Side-chain changes in a minibinder against a CopG family ribbon-helix-helix protein

The chemical problem at this site was to cover a surface on which oily and polar groups lay side by side. The target, a CopG family ribbon-helix-helix protein from the DPANN group, presented helices and loops that mixed leucine, methionine and alanine with tyrosine, histidine and serine. Burying nonpolar side chains is generally favorable, but any polar group buried alongside them loses its water and needs a new partner.

Target sequence: MTVTVGARIPDQLLKDVEYLAKENHTDKSKVIRELLVDAVKARMVDNALEKYAKHEVSLGRAAELANMPLSDFMIVAAQSKKVMHVSLESLETDMKAAK

Starting minibinder, 80 residues: SFIEELKEEALRLLEEGLEVVKNSSIDEELKEALINLLNFQISDVKYSADSGKSEDEIIELLKDAKLMAEIIIENYKNEQ

Here is the predicted structure of the unmutated complex.
Amino acid sequence: MTVTVGARIPDQLLKDVEYLAKENHTDKSKVIRELLVDAVKARMVDNALEKYAKHEVSLGRAAELANMPLSDFMIVAAQSKKVMHVSLESLETDMKAAK
Amino acid sequence: SFIEELKEEALRLLEEGLEVVKNSSIDEELKEALINLLNFQISDVKYSADSGKSEDEIIELLKDAKLMAEIIIENYKNEQ
Repeated sequence: MTVTVGARIPDQLLKDVEYLAKENHTDKSKVIRELLVDAVKARMVDNALEKYAKHEVSLGRAAELANMPLSDFMIVAAQSKKVMHVSLESLETDMKAAK
Repeated sequence: SFIEELKEEALRLLEEGLEVVKNSSIDEELKEALINLLNFQISDVKYSADSGKSEDEIIELLKDAKLMAEIIIENYKNEQ
């Protein structure tokens, strides 16, 4: 089942979409649809990583939120700067609370 | 207790995962990233009782840590 939605976009973005459609021998609708799918997937992953880094969800739960197998999500999490930066802050806070 | 035994098993597996990754032949950037993730999980497991989490949340955290460690061991044990 597919739906139609409308959005106003900058003229330069439309020109870029038209260029990509021509380069890929396809149409604007397909380019937009594929790019939107990719961007939404990326945002879902980013949101799951943020919740995991804040200790709001387990790693397994974060993988579910991102709609990814745990084995894939753990590599994404390992390579994420969000987890690395927050892990140092979380350790310092936990040590302070334990005092 | 059951939670303490699960915690000890999770920590044992996480430490084994660390050794497997450290001894692996994988890319050094990925190796460092996995070590950091494993250390993040070790911290979560060690401090789970002081986190304000319910027993069910602690059990979920410990089982997920254990599963993650098992996946890492299986995936990288043969990368030597």

All structures and binding outcomes described here were computed, not measured. A script chose the changes, and each trial was built on the running best and compared with it. At first that was the starting design, for which the model found no reliable placement on the target.

Trial 1. E60G and I71E, both in the binder's third helix, made computed binding go down. Neither the starting design nor the variant had a dependable position on the target, so contacts could not explain the drop. On general grounds, glycine may have loosened the helix, or glutamate may have put a charge where a nonpolar side chain was useful. The starting design remained the running best.

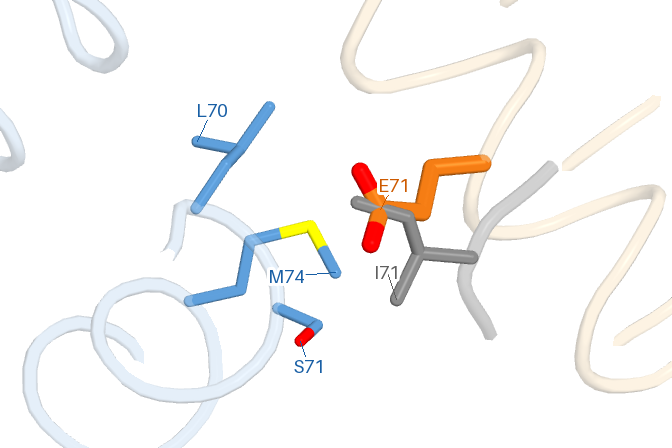
The binder change I71E is shown with target Leu70, Ser71 and Met74, with the old side chain in gray, the new one in orange and the target residues in blue. Dashes in these pictures mark polar contacts in a single prediction; the discussion ignores those that don't recur across predictions.

Trial 2. With D44E in the second helix and N75R in the third, the design was about as likely to bind as before, by the model. One change lengthened an acidic side chain, and the other replaced a short amide with a long, positively charged group. The binder's placement stayed uncertain, leaving no contacts to compare, and neither change was kept.

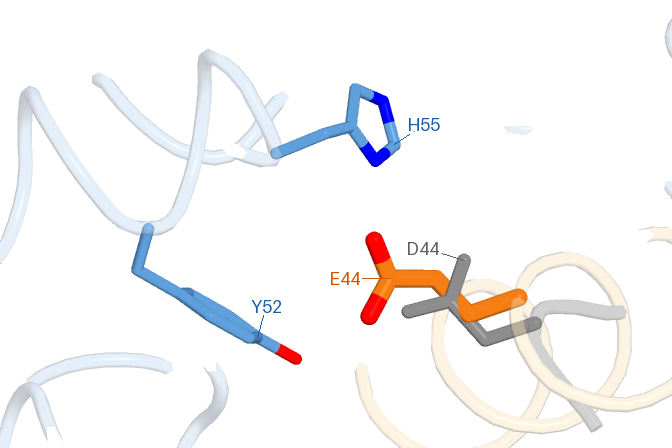
The binder change D44E is shown with target Tyr52 and His55.

Trial 3. A33I in the second helix and E60Q in the third lowered computed binding. Isoleucine added branched bulk and favors helices less than alanine does, while glutamine removed a charge with little difference in size. Without a trustworthy complex, the loss could not be traced to either, and both were dropped.

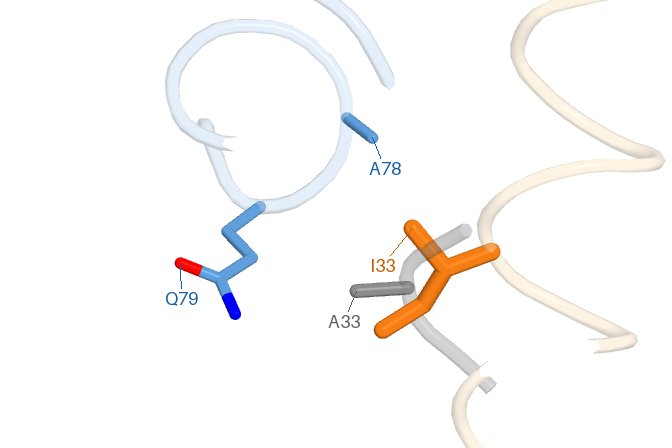
The binder change A33I appears alongside target Ala78 and Gln79.

Trial 4. F40Y in the second helix, paired with L67E in the third, left computed binding roughly level. The first added a hydroxyl to an aromatic ring, and the second exchanged a nonpolar side chain for an acid. A tie between two designs that the model could not place said little about what either position tolerated. The running best stayed as it was.

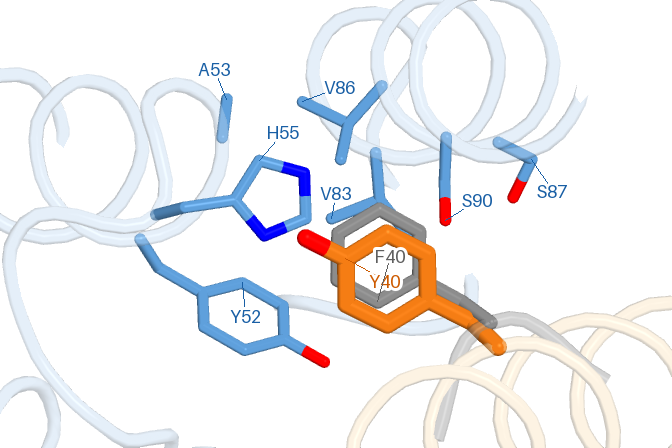
The binder change F40Y is drawn among target residues including Tyr52, Ala53, His55 and Val83.

Trial 5. After L37R and F40L, both in the second helix, the design was less likely to bind, by the model. These positions lay about a turn apart, so together the changes put a charge on one face of the helix and took an aromatic ring from it. A loss of nonpolar surface was a plausible cause, though there were no reliable contacts to support it. The pair was discarded.

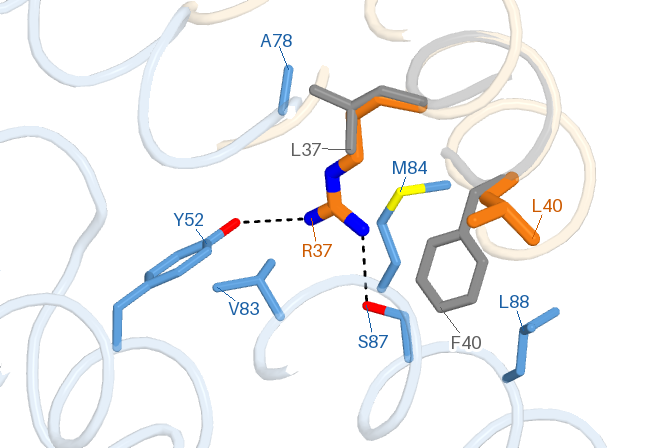
The binder changes F40L and L37R are shown with target residues including Tyr52, Ala78, Val83 and Met84, with the old binder laid onto the new pose.

Trial 6. L37E in the second helix and I71V in the third also sent computed binding down and were not kept. The complex again remained unsettled. Binder Leu37 had now been replaced by a charge of each sign, with a loss both times, which suggested a preference for a nonpolar residue. Each replacement had come with a second change, however, so the inference was tentative.

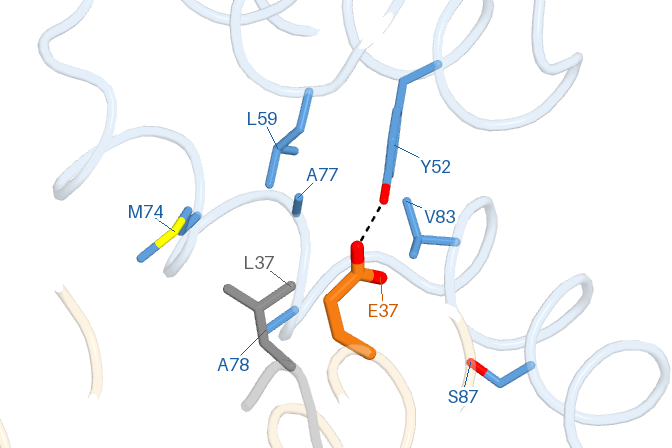
The binder change L37E is shown with target residues including Tyr52, Met74, Ala77 and Ala78.

Trial 7. Combining D64E and I71V in the third helix made the design less likely to bind, by the model. Position 64 kept its negative charge on a longer arm, and position 71 lost a carbon. No credible interface was available to explain the result. Because I71V was shared with the previous loss, the shorter side chain might have contributed to both, but it was not isolated. The starting design was retained.

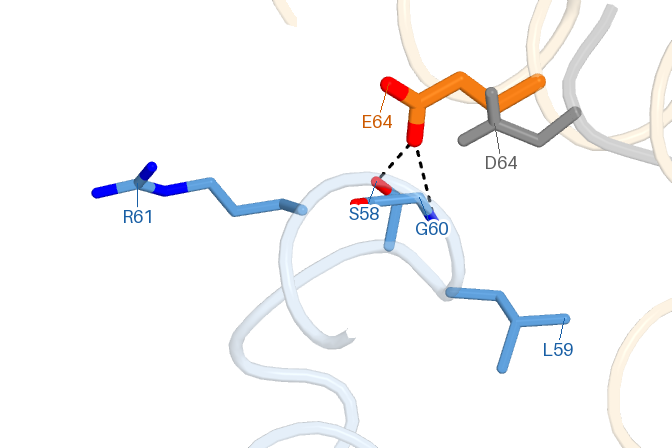
The binder change D64E is drawn with target Ser58, Leu59, Gly60 and Arg61.

Trial 8. S25N in a loop and D64S in the third helix raised computed binding. The model now placed the binder on the target with confidence. Binder Ser64 formed a hydrogen bond to the backbone of target Gly60, whereas Asn25 made no lasting contact with the target.

Glycine leaves its backbone accessible, and a small, neutral hydroxyl can approach it at a lower cost in lost water than a carboxylate can. That made D64S the likelier source of the gain, although the two changes were not separated. Both entered the running best.

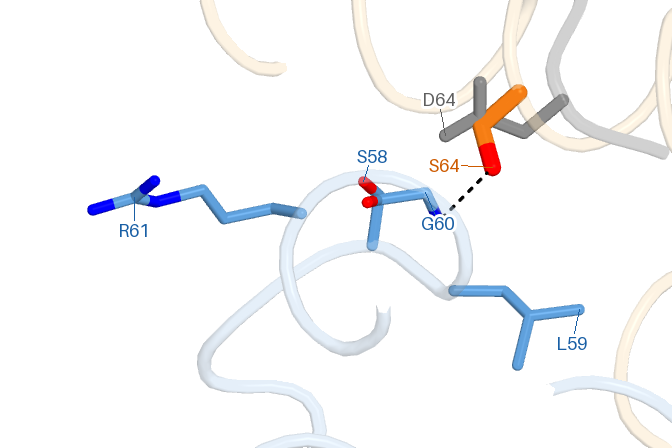
The binder change D64S is drawn with target Ser58, Leu59, Gly60 and Arg61.

Trial 9. With S64D and I71F in the third helix, computed binding fell sharply. In the running best, binder Ser64 had bonded to the backbone of target Gly60, and binder Ile71 had rested against target Leu70, Ser71 and Met74. The variant could no longer be placed reliably. The return of aspartate fitted the idea that an acid was unsuitable at position 64, but a rigid phenyl ring might also have crowded the surface that isoleucine had fitted. Both changes were rejected.

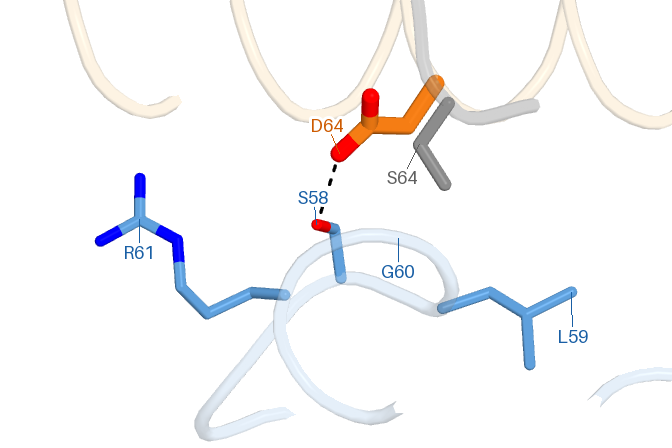
The binder change S64D is drawn with target Ser58, Leu59, Gly60 and Arg61.

Trial 10. F2Y in the first helix and Q41E in the second made the design more likely to bind, by the model. Position 2 had no persistent contact with the target before or after. Binder Gln41 had hydrogen-bonded to target Tyr52 and leaned against Leu59, and Glu41 kept only the hydrogen bond. Nearby, binder Leu37 gained contact with target Ala77.

A carboxylate is a strong acceptor for a tyrosine hydroxyl, so a better bond and a small settling of the helix could have explained the gain. An indirect effect of Tyr2 was not excluded. Both changes were carried forward.

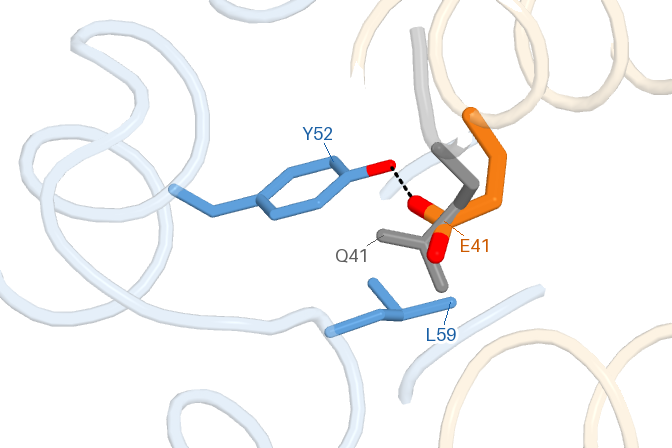
The binder change Q41E is shown with target Tyr52 and Leu59.

Trial 11. N36T and F40I, a turn apart in the second helix, produced no clear shift in computed binding. Binder Asn36 had hydrogen-bonded to the backbone of target Val83 and His85 and lain against His85, while Thr36 met Met84 instead. Binder Phe40 had spread across target Tyr52, Ala53, His55, Val83 and His85, but Ile40 only grazed Tyr52, Val83 and Met84.

Elsewhere, binder Leu37 traded target Ala77 and Ala78 for Met84, and binder Glu41 gained packing against target Tyr52. The new contacts may have offset those lost with the ring and the amide. The running best kept Asn36 and Phe40.

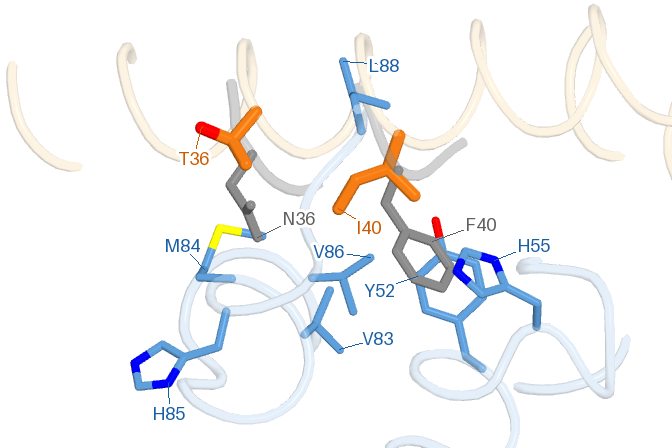
The binder changes F40I and N36T appear with target residues including Tyr52, His55, Val83, Met84 and His85.

Trial 12. S43M in the second helix and L61T in the third brought computed binding down. Binder Met43 reached target Leu91, where serine had held no steady contact. However, binder Thr61 only brushed target Ser58, against which Leu61 had rested, and binder Met68 lost its contact with target Met74. Threonine, polar and branched close to the backbone, may have disturbed the seating of the third helix by more than the new methionine contact could repay. Neither change was kept.

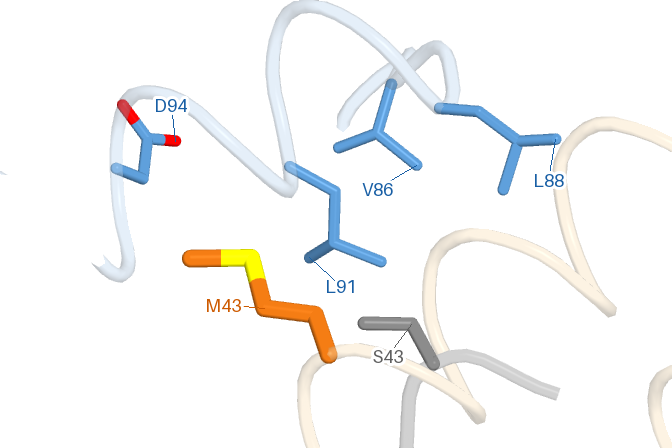
The binder change S43M is shown with target Val86, Leu88, Leu91 and Asp94.

Trial 13. L34M and K46R, both in the second helix, left the design about equally likely to bind, by the model. Binder Leu34 had skimmed target Ile75 and Ala78, and Met34 touched those residues and Met74 just as lightly. Neither lysine nor arginine at position 46 engaged the target. Binder Leu61 lost contact with target Ser58, and binder Ile71 with target Ser71, at no evident cost. These looked like conservative exchanges outside the center of the interface, and they were not adopted.

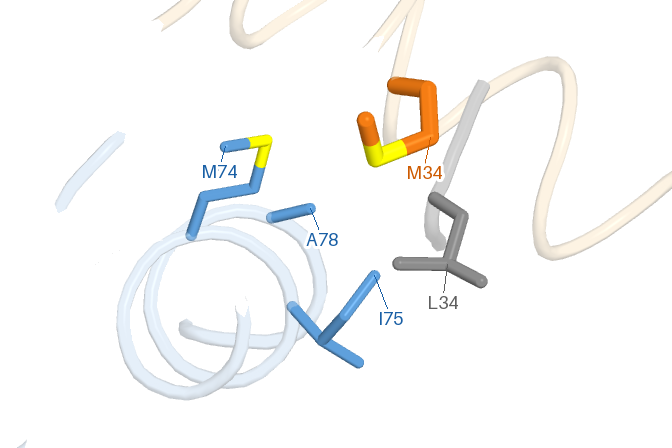
The binder change L34M is drawn with target Met74, Ile75 and Ala78.

Trial 14. E41P in the second helix and S64G in the third made the design far less likely to bind, by the model. The changes removed the side chains that had hydrogen-bonded to target Tyr52 and to the backbone of target Gly60, and the binder no longer had a well-defined position. Proline also interrupts a helix's backbone hydrogen bonds, and glycine makes a helix more flexible. Lost polar anchors, weakened helices or both could therefore have been responsible. The running best was unchanged.

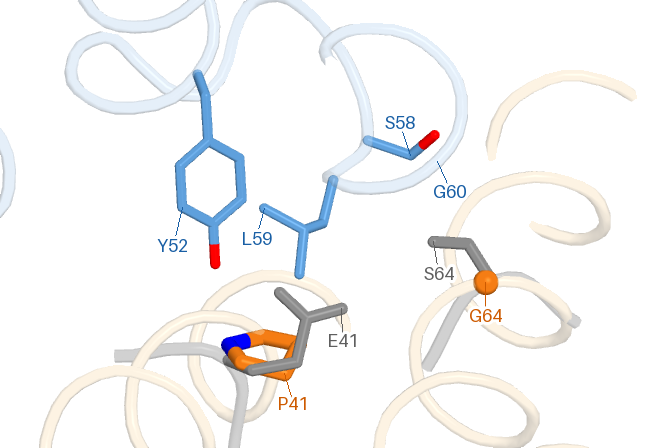
The binder changes S64G and E41P are shown with target Tyr52, Ser58, Leu59 and Gly60, with the variant laid onto the earlier design's pose.

Trial 15. After E60D and I72V in the third helix, computed binding held about steady. Each side chain became a carbon shorter yet kept its partner: binder Asp60 still hydrogen-bonded to target Ser58, and binder Val72 still touched target Met74. Binder Glu41 gained packing against target Tyr52, while binder Leu37 and Leu61 lost target Ala77 and Ser58, respectively. Chemical character seemed to matter more than exact length at positions 60 and 72. Glu60 and Ile72 stayed in the running best.

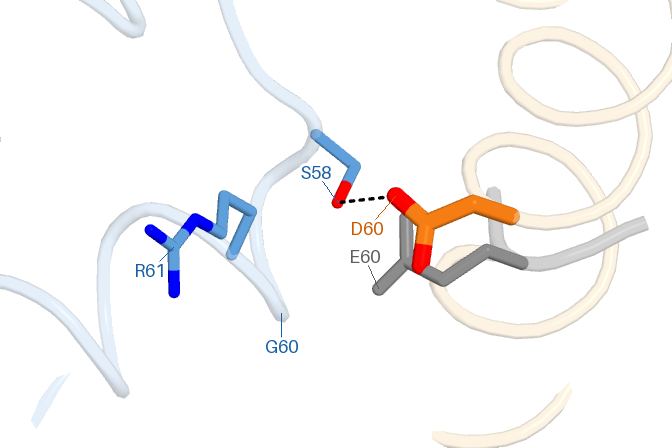
The binder change E60D appears with target Ser58, Gly60 and Arg61.

Trial 16. With M68F and N75R in the third helix, computed binding went up. Binder Phe68 lay against target Leu59 and Met74, as methionine had, but offered a broader, more rigid surface. Binder Asn75 had had no stable partner on the target, whereas Arg75 hydrogen-bonded to the backbone of target Ser71 and ran alongside Met74. Binder Glu41 also gained packing against target Tyr52 and Leu59, though binder Leu61 lost target Ser58.

Either the ring's fit or arginine's reach could have helped. N75R had brought no gain alongside D44E in trial 2, so any benefit from it probably depended on the rest of the interface being in place. Both changes joined the running best.

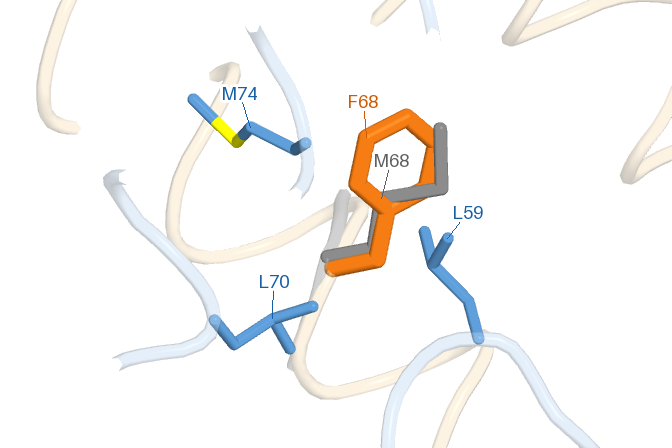
The binder change M68F is shown with target Leu59, Leu70 and Met74.

Trial 17. E32Q and S43G in the second helix made little difference to computed binding. Position 32 held no regular contact with the target as either an acid or an amide. Binder Ser43 had only grazed target His85, and glycine gave up that touch, while binder Asn39 also lost contact with His85. This edge of the interface appeared to contribute little, and the changes were not kept.

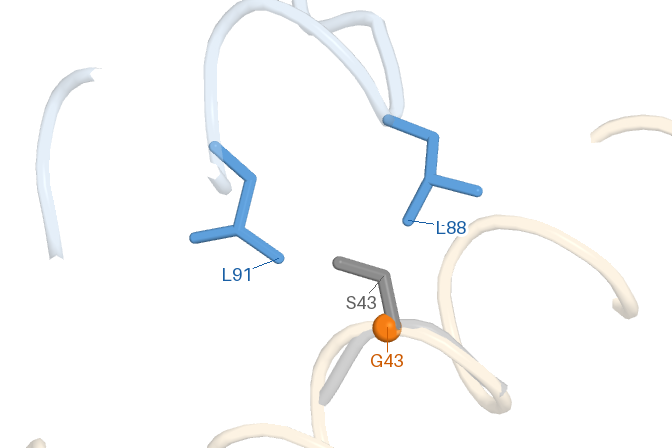
The binder change S43G is shown with target Leu88 and Leu91, with the old binder laid onto the new pose.

The best design overall came from trial 16 and carried F2Y, S25N, Q41E, D64S, M68F and N75R. By the model, it was far more likely to bind than the starting design, and its interface was predicted with confidence.

Final sequence: SYIEELKEEALRLLEEGLEVVKNSNIDEELKEALINLLNFEISDVKYSADSGKSEDEIIELLKSAKLFAEIIIERYKNEQ

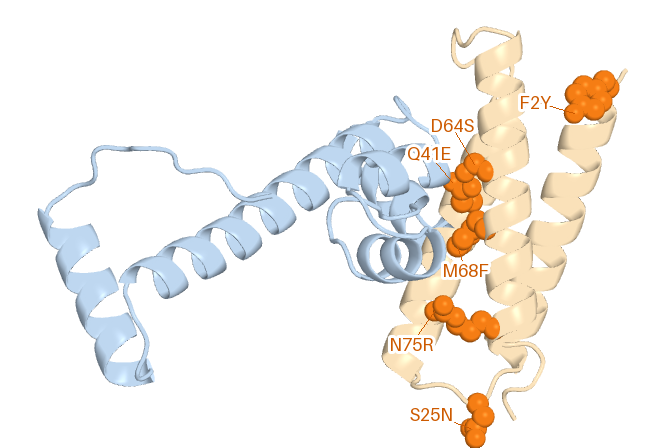
The whole final complex is shown with the target in pale blue, the binder in pale orange and the side chains that differ from the start as orange spheres.

The predictions favored a binder whose second and third helices covered the nonpolar surface around target Met74. Binder Leu37, Phe68, Ile71, Ile72 and Arg75 all met that methionine. Leu37 extended to target Tyr52, Ala77 and Ala78, Phe68 to target Leu59, and Ile71, together with binder Leu67, to target Leu70. Small binder Ala33 sat against target Ala78, and binder Phe40 spanned target Tyr52, Ala53, His55 and Val83. The favored pattern was nonpolar side chains at 37 and 71, with an aromatic ring at 68 paired with a long hydrogen-bond donor at 75. Isoleucine at 40 and valine at 72 appeared tolerable.

Around that patch, the predictions favored polar groups matched to their partners, above all a small neutral hydroxyl at binder position 64 for the backbone of target Gly60 and a carboxylate at 41 for target Tyr52. An acid of either length at 60 served target Ser58. Binder Asp44 and Lys53 bonded to target His55 and its backbone, respectively, though their worth was not separately tested.

The predictions disfavored designs with an acid or glycine at 64, proline at 41, a charge at 37, threonine at 61, isoleucine at 33, glycine or glutamine at 60, or glutamate, valine or phenylalanine at 71. Since every change came with a partner, these cautions were inferences from pairs. Reaching for extra contact at the rim, with methionine at 34 or 43, brought no predicted gain in the pairs tried.